# A nanobody against a bacterial YdhG-like protein

A tryptophan sits in a loop of this bacterial YdhG-like domain-containing protein, followed by a serine and an arginine. What should a nanobody offer this patch and the surface around it?

Target sequence: MVEVNAGKWFDSVATDQQPIADRLRQLVFATVPCAVEEIKWSRPCYKVGGKLFCYLQTAKSHVTLGFQNGTSLDDPYGLLEGTGKDMRHTKIRSSAEINEVALLEQAAR

Starting nanobody: EVQLVESGGGLVQPGGSLRLSCAASGFTEDINYYAWFRQAPGKEREFVAESFWGVPAYYGASVVGRFTMSRDDSKNTVYLQMNSLRAEDTAVYYCAADTDPDFDDFSLYWGQGTLVTVSS

Folding the sequences together gives this model.
């Protein structure tokens, strides 16, 4: 849906996942102030310099934070999961989760 | 064993409708992602629709406005309502599912497919 704006997407998130999604959105912009937010493929995607670096996706018990070039990120705490060629993701199960700043900084470069 | 079983395909005239179903079984975690793809003879597989839990479905440009995807998570089942069918919609339709897919990894679980033929 090309015409869905980001505000409407975040408003439509299920109640249990809204605090997590909102916190992650804030964290992306706090970490990468020049990020451009765009809804693509039913999810918020974040670009810097025209290149996608991360996205959010809801699930029943978490919100997924995905990274376009996840295999190239330094992940000393072992937060990244997945079997994609280049993409990796991490699952955020609480709005108090804050370990992802370093991953976001690296992904945006 | 994970299984996806499609049903509801068949022969229909142009302008007609069909409803496809896909029943998933054998998953040990919540299924967060469902999708429909299709493949016409001699062509590459084409994205039709996808649904992540908790957000509206997303549709391919060739079907938006005509097809509606829905899910019943209590039954691990997804549906594709296909209206205003055209000859170019003729294809084998595949259901796919996963718990947390990465976009560049198409190792999804796949059904066997159900044939839809749109012809007078």
């Amino acid at each position: 849906m090309v015409e869905v704006n980001a505000g409407k997407w975040f408003d439509s998130v299920a109640t249990d996942q809204q605090p997590i999604a909102d916190r992650l959105r804030q964290l992306v912009f706090a970490t990468v102030p020049c990020a451009v937010e765009e809804i693509k493929w039913s999810r918020p995607c974040y670009k810097v310099g025209g290149k996608l670096f991360c996205y959010l996706q809801t699930a029943k018990s978490h919100v997924t934070l995905g990274f376009q070039n996840g295999t190239s990120l330094d992940d000393p705490y072992g937060l990244l999961e997945g079997t994609g060629k280049d993409m990796r993701h991490t699952k955020i199960r609480s709005s108090a989760e804050i370990n992802e700043v370093a991953l976001l900084e690296q992904a945006a470069r | 064993e994970v299984q996806l079983v499609e049903s509801g395909g068949g022969l229909v005239q142009p302008g007609g409708s069909l409803r496809l179903s896909c029943a998933a079984s054998g998953f040990t975690e919540d299924i967060n992602y469902y999708a429909w793809f299709r493949q016409a003879p001699g062509k590459e597989r084409e994205f039709v629709a996808e649904s992540f839990w908790g957000v509206p479905a997303y549709y391919g440009a060739s079907v938006v406005g005509r097809f509606t995807m829905s899910r019943d998570d209590s039954k691990n089942t997804v549906y594709l309502q296909m209206n205003s069918l055209r000859a170019e919609d003729t294809a084998v339709y595949y259901c796919a599912a996963d718990t947390d897919p990465d976009f560049d990894d198409f190792s999804l679980y796949w059904g066997q497919g159900t044939l839809v033929t749109v012809s007078s």

All structures here are predicted, and every outcome comes from a computed assessment of the interface, with nothing measured. Numbering runs sequentially along each chain, without an antibody numbering scheme.

At the start, the binder's CDR2 spreads from the target's W9 to W41, S42, R43 and the stretch from Q57 to K60. CDR1 also meets the target's K60, while the acidic CDR3 lies against its T83–M87 loop. Each round alters the best design so far and is judged against it.

## CDR2 and the center of the site

What does P56E do in the binder's CDR2? The design ranks worse. The proline's backbone had hydrogen-bonded to the target's S42, but the variant cannot be placed reliably. Losing the rigid ring may loosen the loop, though no contacts are available to confirm it.

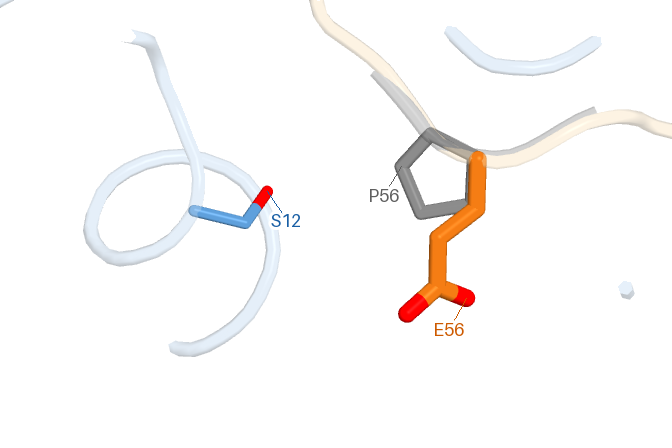
P56E near the target's S12, with the variant laid onto the earlier pose; old side chains are gray, new ones orange and target residues blue. In every panel, a dashed line is a polar contact in that particular model; the discussion ignores those that don't recur across predictions.

How about E50D, which keeps the charge in CDR2 but removes one carbon? Predicted affinity is lower. The glutamate formed a salt bridge with the target's R43, and the aspartate version has no dependable binding geometry. A plausible reading is that this position needs reach.

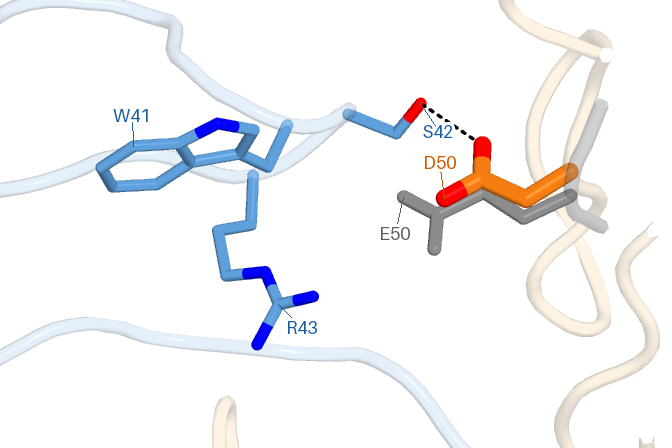
E50D beside the target's W41, S42 and R43.

What happens when F52G removes an entire CDR2 side chain? The modelled interface improves greatly, and this becomes the best design so far. The phenylalanine rested on the target's R43 and Q57, whereas glycine only grazes S42. The nanobody shifts, bringing its Y33 against the target's W41 and S42 and its framework F47 against M1. In exchange, the binder's N32 loses a hydrogen bond to the target's K60, and the binder's W53 leaves A14 and Q17. The ring probably obstructed a better overall fit.

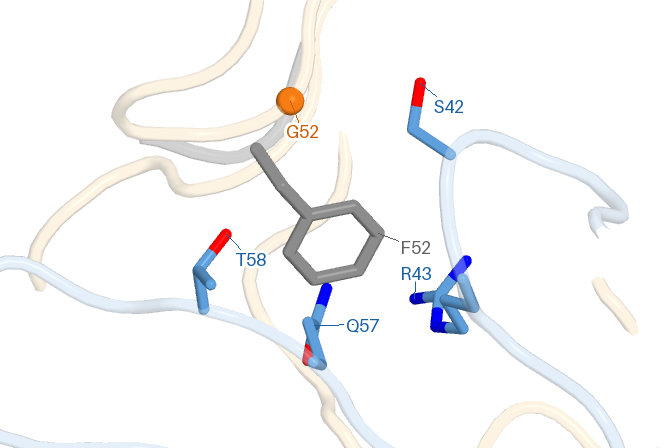
F52G with the target's S42, R43, Q57 and T58.

And glycine further along the loop, P56G? This swap ranks worse. In the shifted pose, proline leans on the target's S12; glycine merely brushes S42. Despite some new hydrogen bonds, the binder's Y33 comes off the target's W41 and S42, and the binder's D98 loses a salt bridge to R43. Glycine may offer too little surface here and too much flexibility.

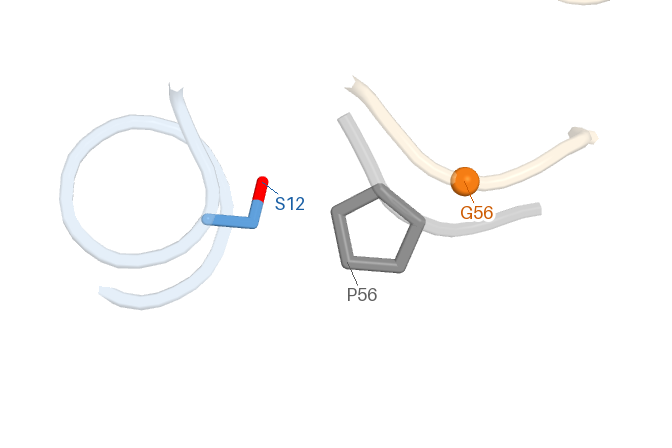
P56G next to the target's S12.

What comes of W53R, trading an aromatic CDR2 residue for a charged one? Predicted affinity is far lower. Tryptophan covered the target's T58, A59 and K60, with a backbone hydrogen bond to T58. With arginine, the prediction settles on no trustworthy arrangement. It likely lacks the broad face this patch needs, and its charge may sit badly near the target's K60.

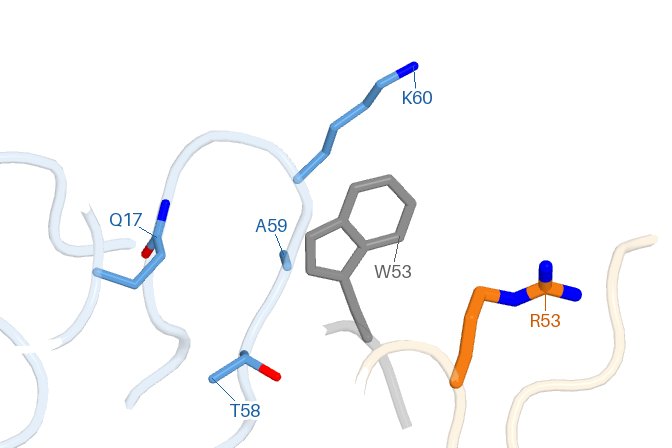
W53R among the target's Q17, T58, A59 and K60.

## The outer contacts of the three loops

How does the design respond to G54N+F103Y, in CDR2 and CDR3? The modelled interface deteriorates sharply. The binder's G54 shared a backbone hydrogen bond with the target's A14; asparagine instead rests against A14 and bonds to Q17. The binder's F103 touched the target's R43, Y55 and M87, while tyrosine keeps only M87 and adds W41. The binder's D98 also loses its salt bridge. Either swap could be responsible.

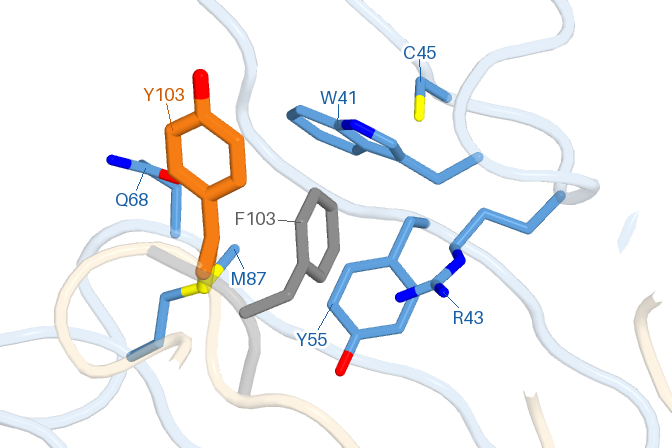
F103Y with the target's W41, R43, Y55 and M87.

What about P56E+D105N, which moves a negative charge from CDR3 to CDR2? Predicted affinity is about the same, so neither swap is kept. Glutamate exchanges proline's contact with the target's S12 for a backbone hydrogen bond to S42. The binder's D105 hardly reached the target's K85, while asparagine bonds to the T83 backbone and touches G84. The binder's F106 leaves the target's W41, so gains and losses may cancel.

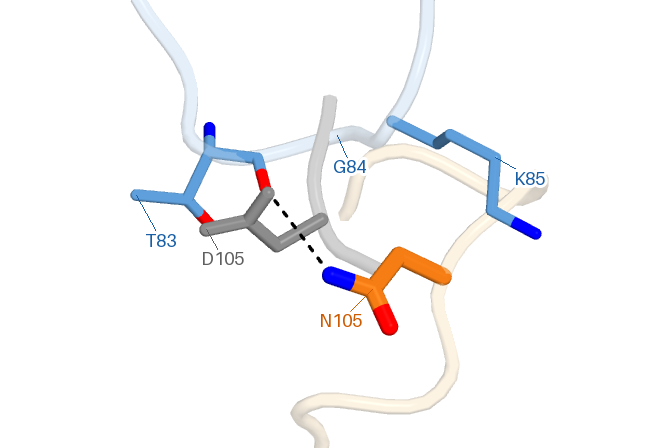
D105N by the target's T83, G84 and K85, with the old binder laid onto the new pose.

Does the longer acid of D30E matter in CDR1? The ranking is essentially unchanged, and aspartate stays. Glutamate lies against the target's K60, which aspartate only skimmed, but the binder's N32 loses touch with the target's A59. An added contact need not mean higher predicted affinity.

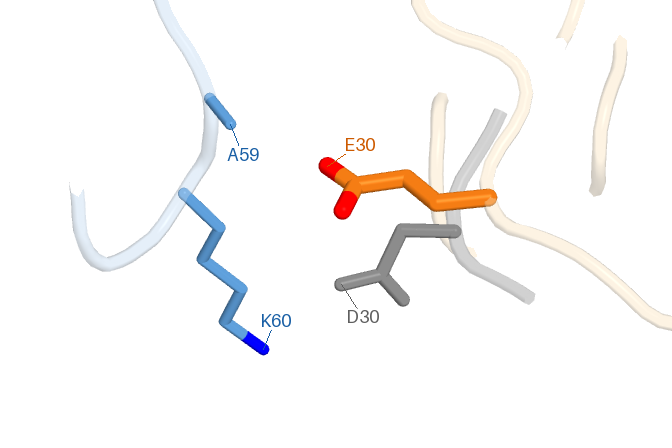
D30E near the target's A59 and K60.

Where does G54N+F106L leave us? Predicted affinity is lower. Asparagine gives up glycine's backbone bond to the target's A14 and only skirts S12, V13 and A14, while the neighboring binder residue V55 loses the target's V13. In CDR3, leucine fails to hold the contact that phenylalanine made with the target's W41. Both designs carrying G54N rank worse, but neither isolates it.

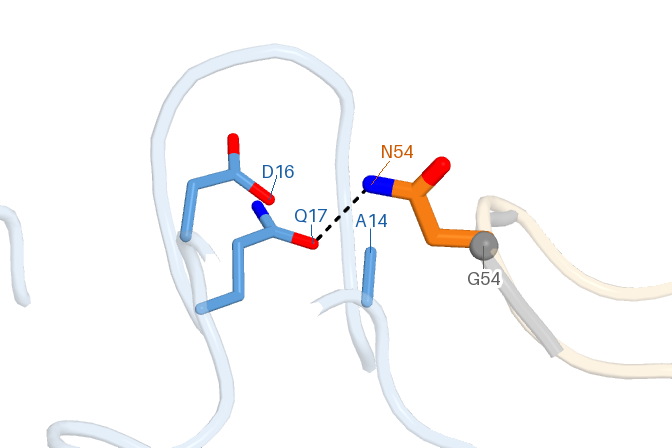
G54N beside the target's A14, D16 and Q17.

What if Y33H exchanges one ring for another in CDR1? The design ranks far worse. Tyrosine lay against the target's W41 and S42, and with histidine the complex is too uncertain to interpret. The smaller, more polar ring probably cannot supply the packing that arrived with F52G.

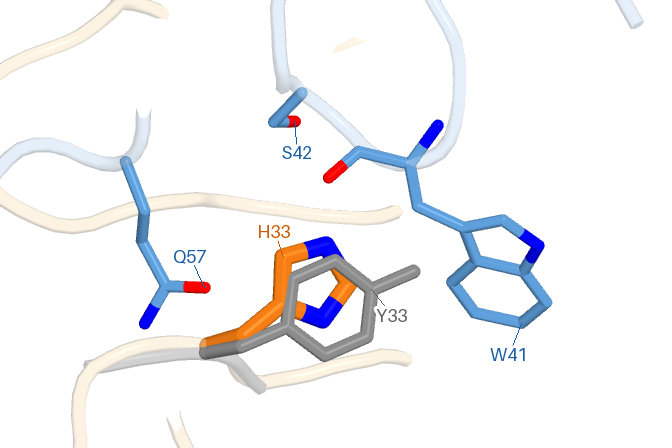
Y33H with the target's W41, S42 and Q57.

## The target's N-terminal helix and the tryptophan loop

How does P56E fare with a CDR3 partner, as P56E+S107K? The modelled interface improves, and both swaps are carried forward. Glutamate retains proline's packing against the target's S12 and adds a backbone hydrogen bond to it. The binder's F103 also picks up the target's W41. Neither serine nor lysine at binder position 107 holds a lasting contact, so any effect there is presumably indirect. Given the earlier results with P56E, the credit belongs to the pair.

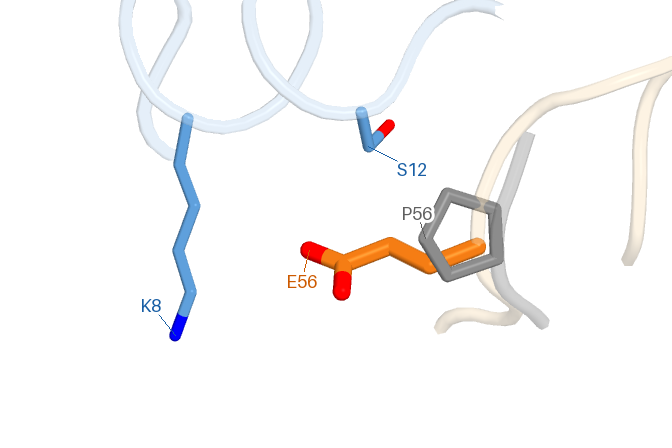
P56E alongside the target's K8 and S12.

What follows from reversing that CDR2 charge with E56R? Predicted affinity is higher, giving a new best design so far. Arginine keeps glutamate's contacts with the target's S12 and extends along the helix to K8 and W9. The binder's Y58 moves from the target's V4 to M1 and E3. Arginine's positive charge lies close to that of the target's K8, so the added packing appears to outweigh any repulsion.

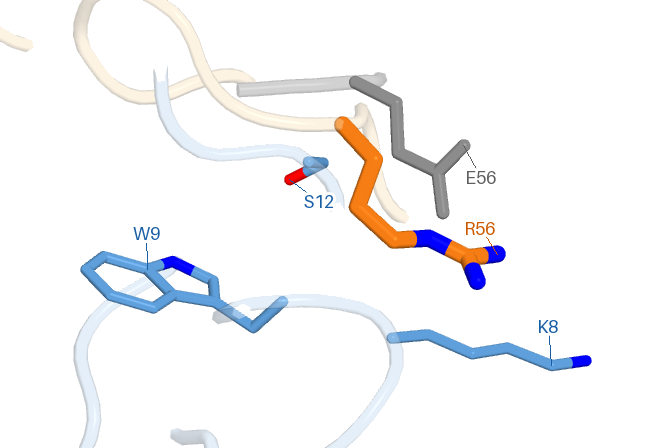
E56R with the target's K8, W9 and S12.

What does E50D do in this new setting? The modelled interface deteriorates markedly. By now the glutamate is lying against the target's W41 and S42, without its original salt bridge. Aspartate replaces that packing with a hydrogen bond to S42, while the binder's Y33 and G52 both lose their hold on that serine. New polar contacts from CDR1 do not compensate. Again, length seems to matter.

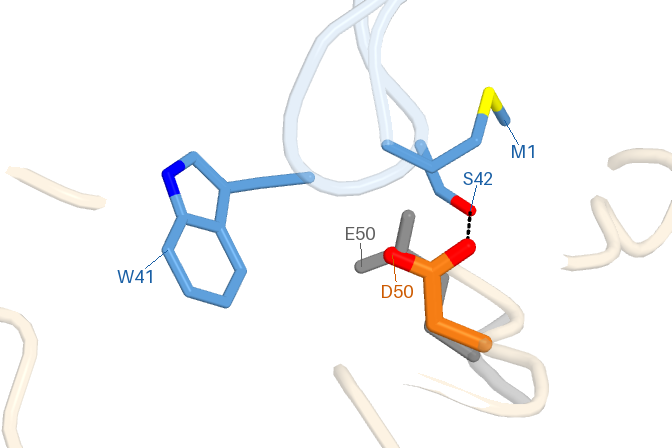
E50D near the target's M1, W41 and S42.

Suppose R56P restores the starting residue in CDR2? Predicted affinity is much lower. Proline still touches the target's S12 but loses K8 and W9, and its backbone bonds to S42 instead of S12. The binder's E50 regains its salt bridge with the target's R43, yet the binder's Y33 and F47 lose the packing they had gained. Arginine thus seems to steady the whole pose.

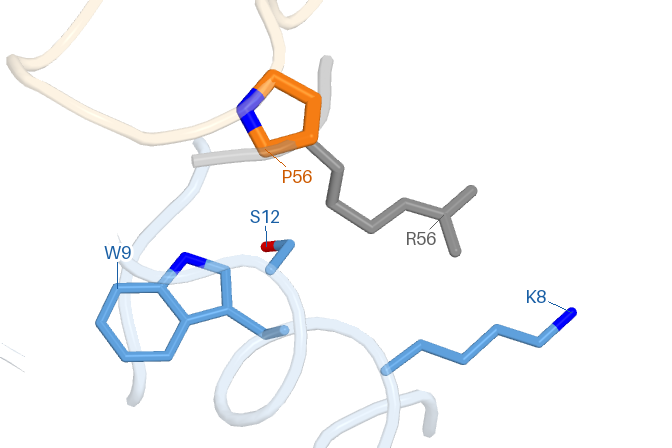
R56P beside the target's K8, W9 and S12.

How does a lone swap at the CDR2 glycine, G54M, turn out? It ranks far worse. Both residues make only glancing contact with the target's S12, V13 and A14, so local contacts explain little. Elsewhere, backbone hydrogen bonds vanish from the binder's G52 to the target's S42 and from the binder's P101 to the target's Y55. Glycine may permit a loop shape that larger residues disturb, which would also fit the asparagine results.

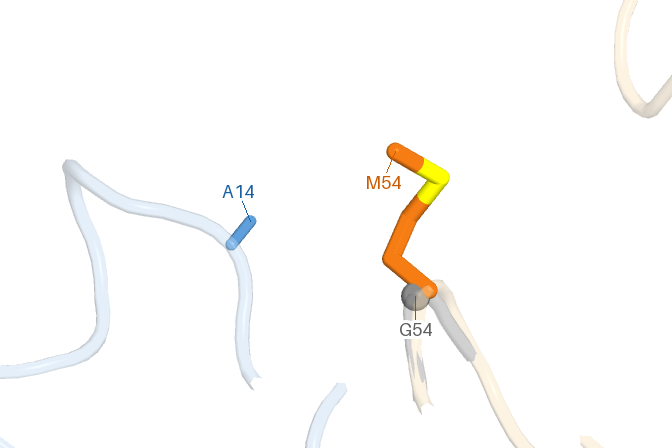
G54M next to the target's A14.

And two CDR2 swaps together, E50D+Y58I? The modelled interface deteriorates. Aspartate scarcely reaches the target's W41 and S42, against which glutamate packed. Tyrosine spanned the target's M1, E3, W9 and I39, whereas isoleucine meets V4 and K8. The nanobody shifts, and its R56 and V55 lose the target's K8 and V13, respectively. Since E50D already ranks worse alone, isoleucine's own effect is unresolved.

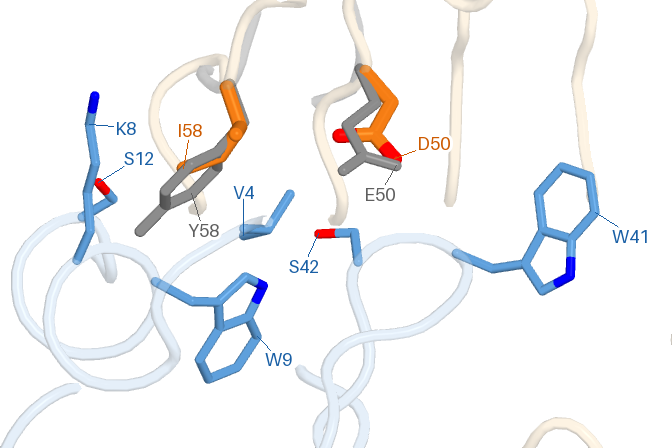
E50D+Y58I with the target's V4, K8, W9, S12, W41 and S42, and the old binder laid onto the new pose.

## What this target wants

The best design overall carries F52G+P56R+S107K. It ranks far better than the start, and its interface is predicted with confidence.

Final nanobody: EVQLVESGGGLVQPGGSLRLSCAASGFTEDINYYAWFRQAPGKEREFVAESGWGVRAYYGASVVGRFTMSRDDSKNTVYLQMNSLRAEDTAVYYCAADTDPDFDDFKLYWGQGTLVTVSS

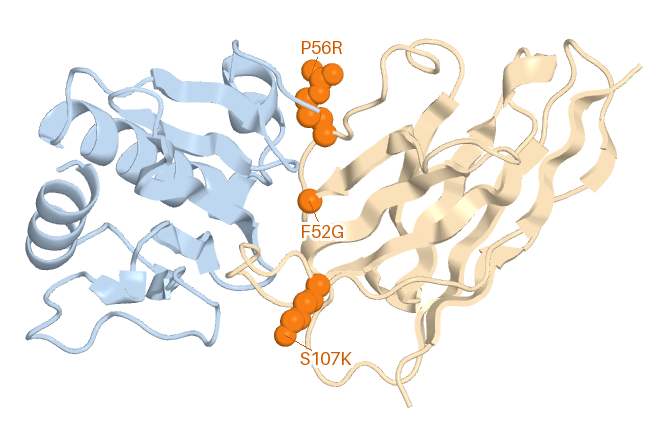
The final complex, with the target pale blue, the binder pale orange and side chains that differ from the start as orange spheres.

The predictions favor a close fit around the target's W41 and S42, with tyrosine at binder position 33, the full length of glutamate at 50 and glycine at 52. They also favor the binder's W53 against the target's A59 and K60, glycine at binder position 54, and arginine at 56 along the target's K8, W9 and S12.

The binder's Y58 covers the target's N-terminal region, and its F103 meets the target's W41, R43, Y55 and M87, though neither was swapped alone. The binder's D102 and D104 hydrogen-bond to the backbone of the target's T83–M87 loop, but were never varied. The binder's K107 is retained without a direct role.

The predictions argue against restoring bulk at binder position 52, adding a side chain at 54, shortening 50 or 56, and putting histidine at 33 or arginine at 53. Here, an extra salt bridge or hydrogen bond does not make up for disturbing the central packing.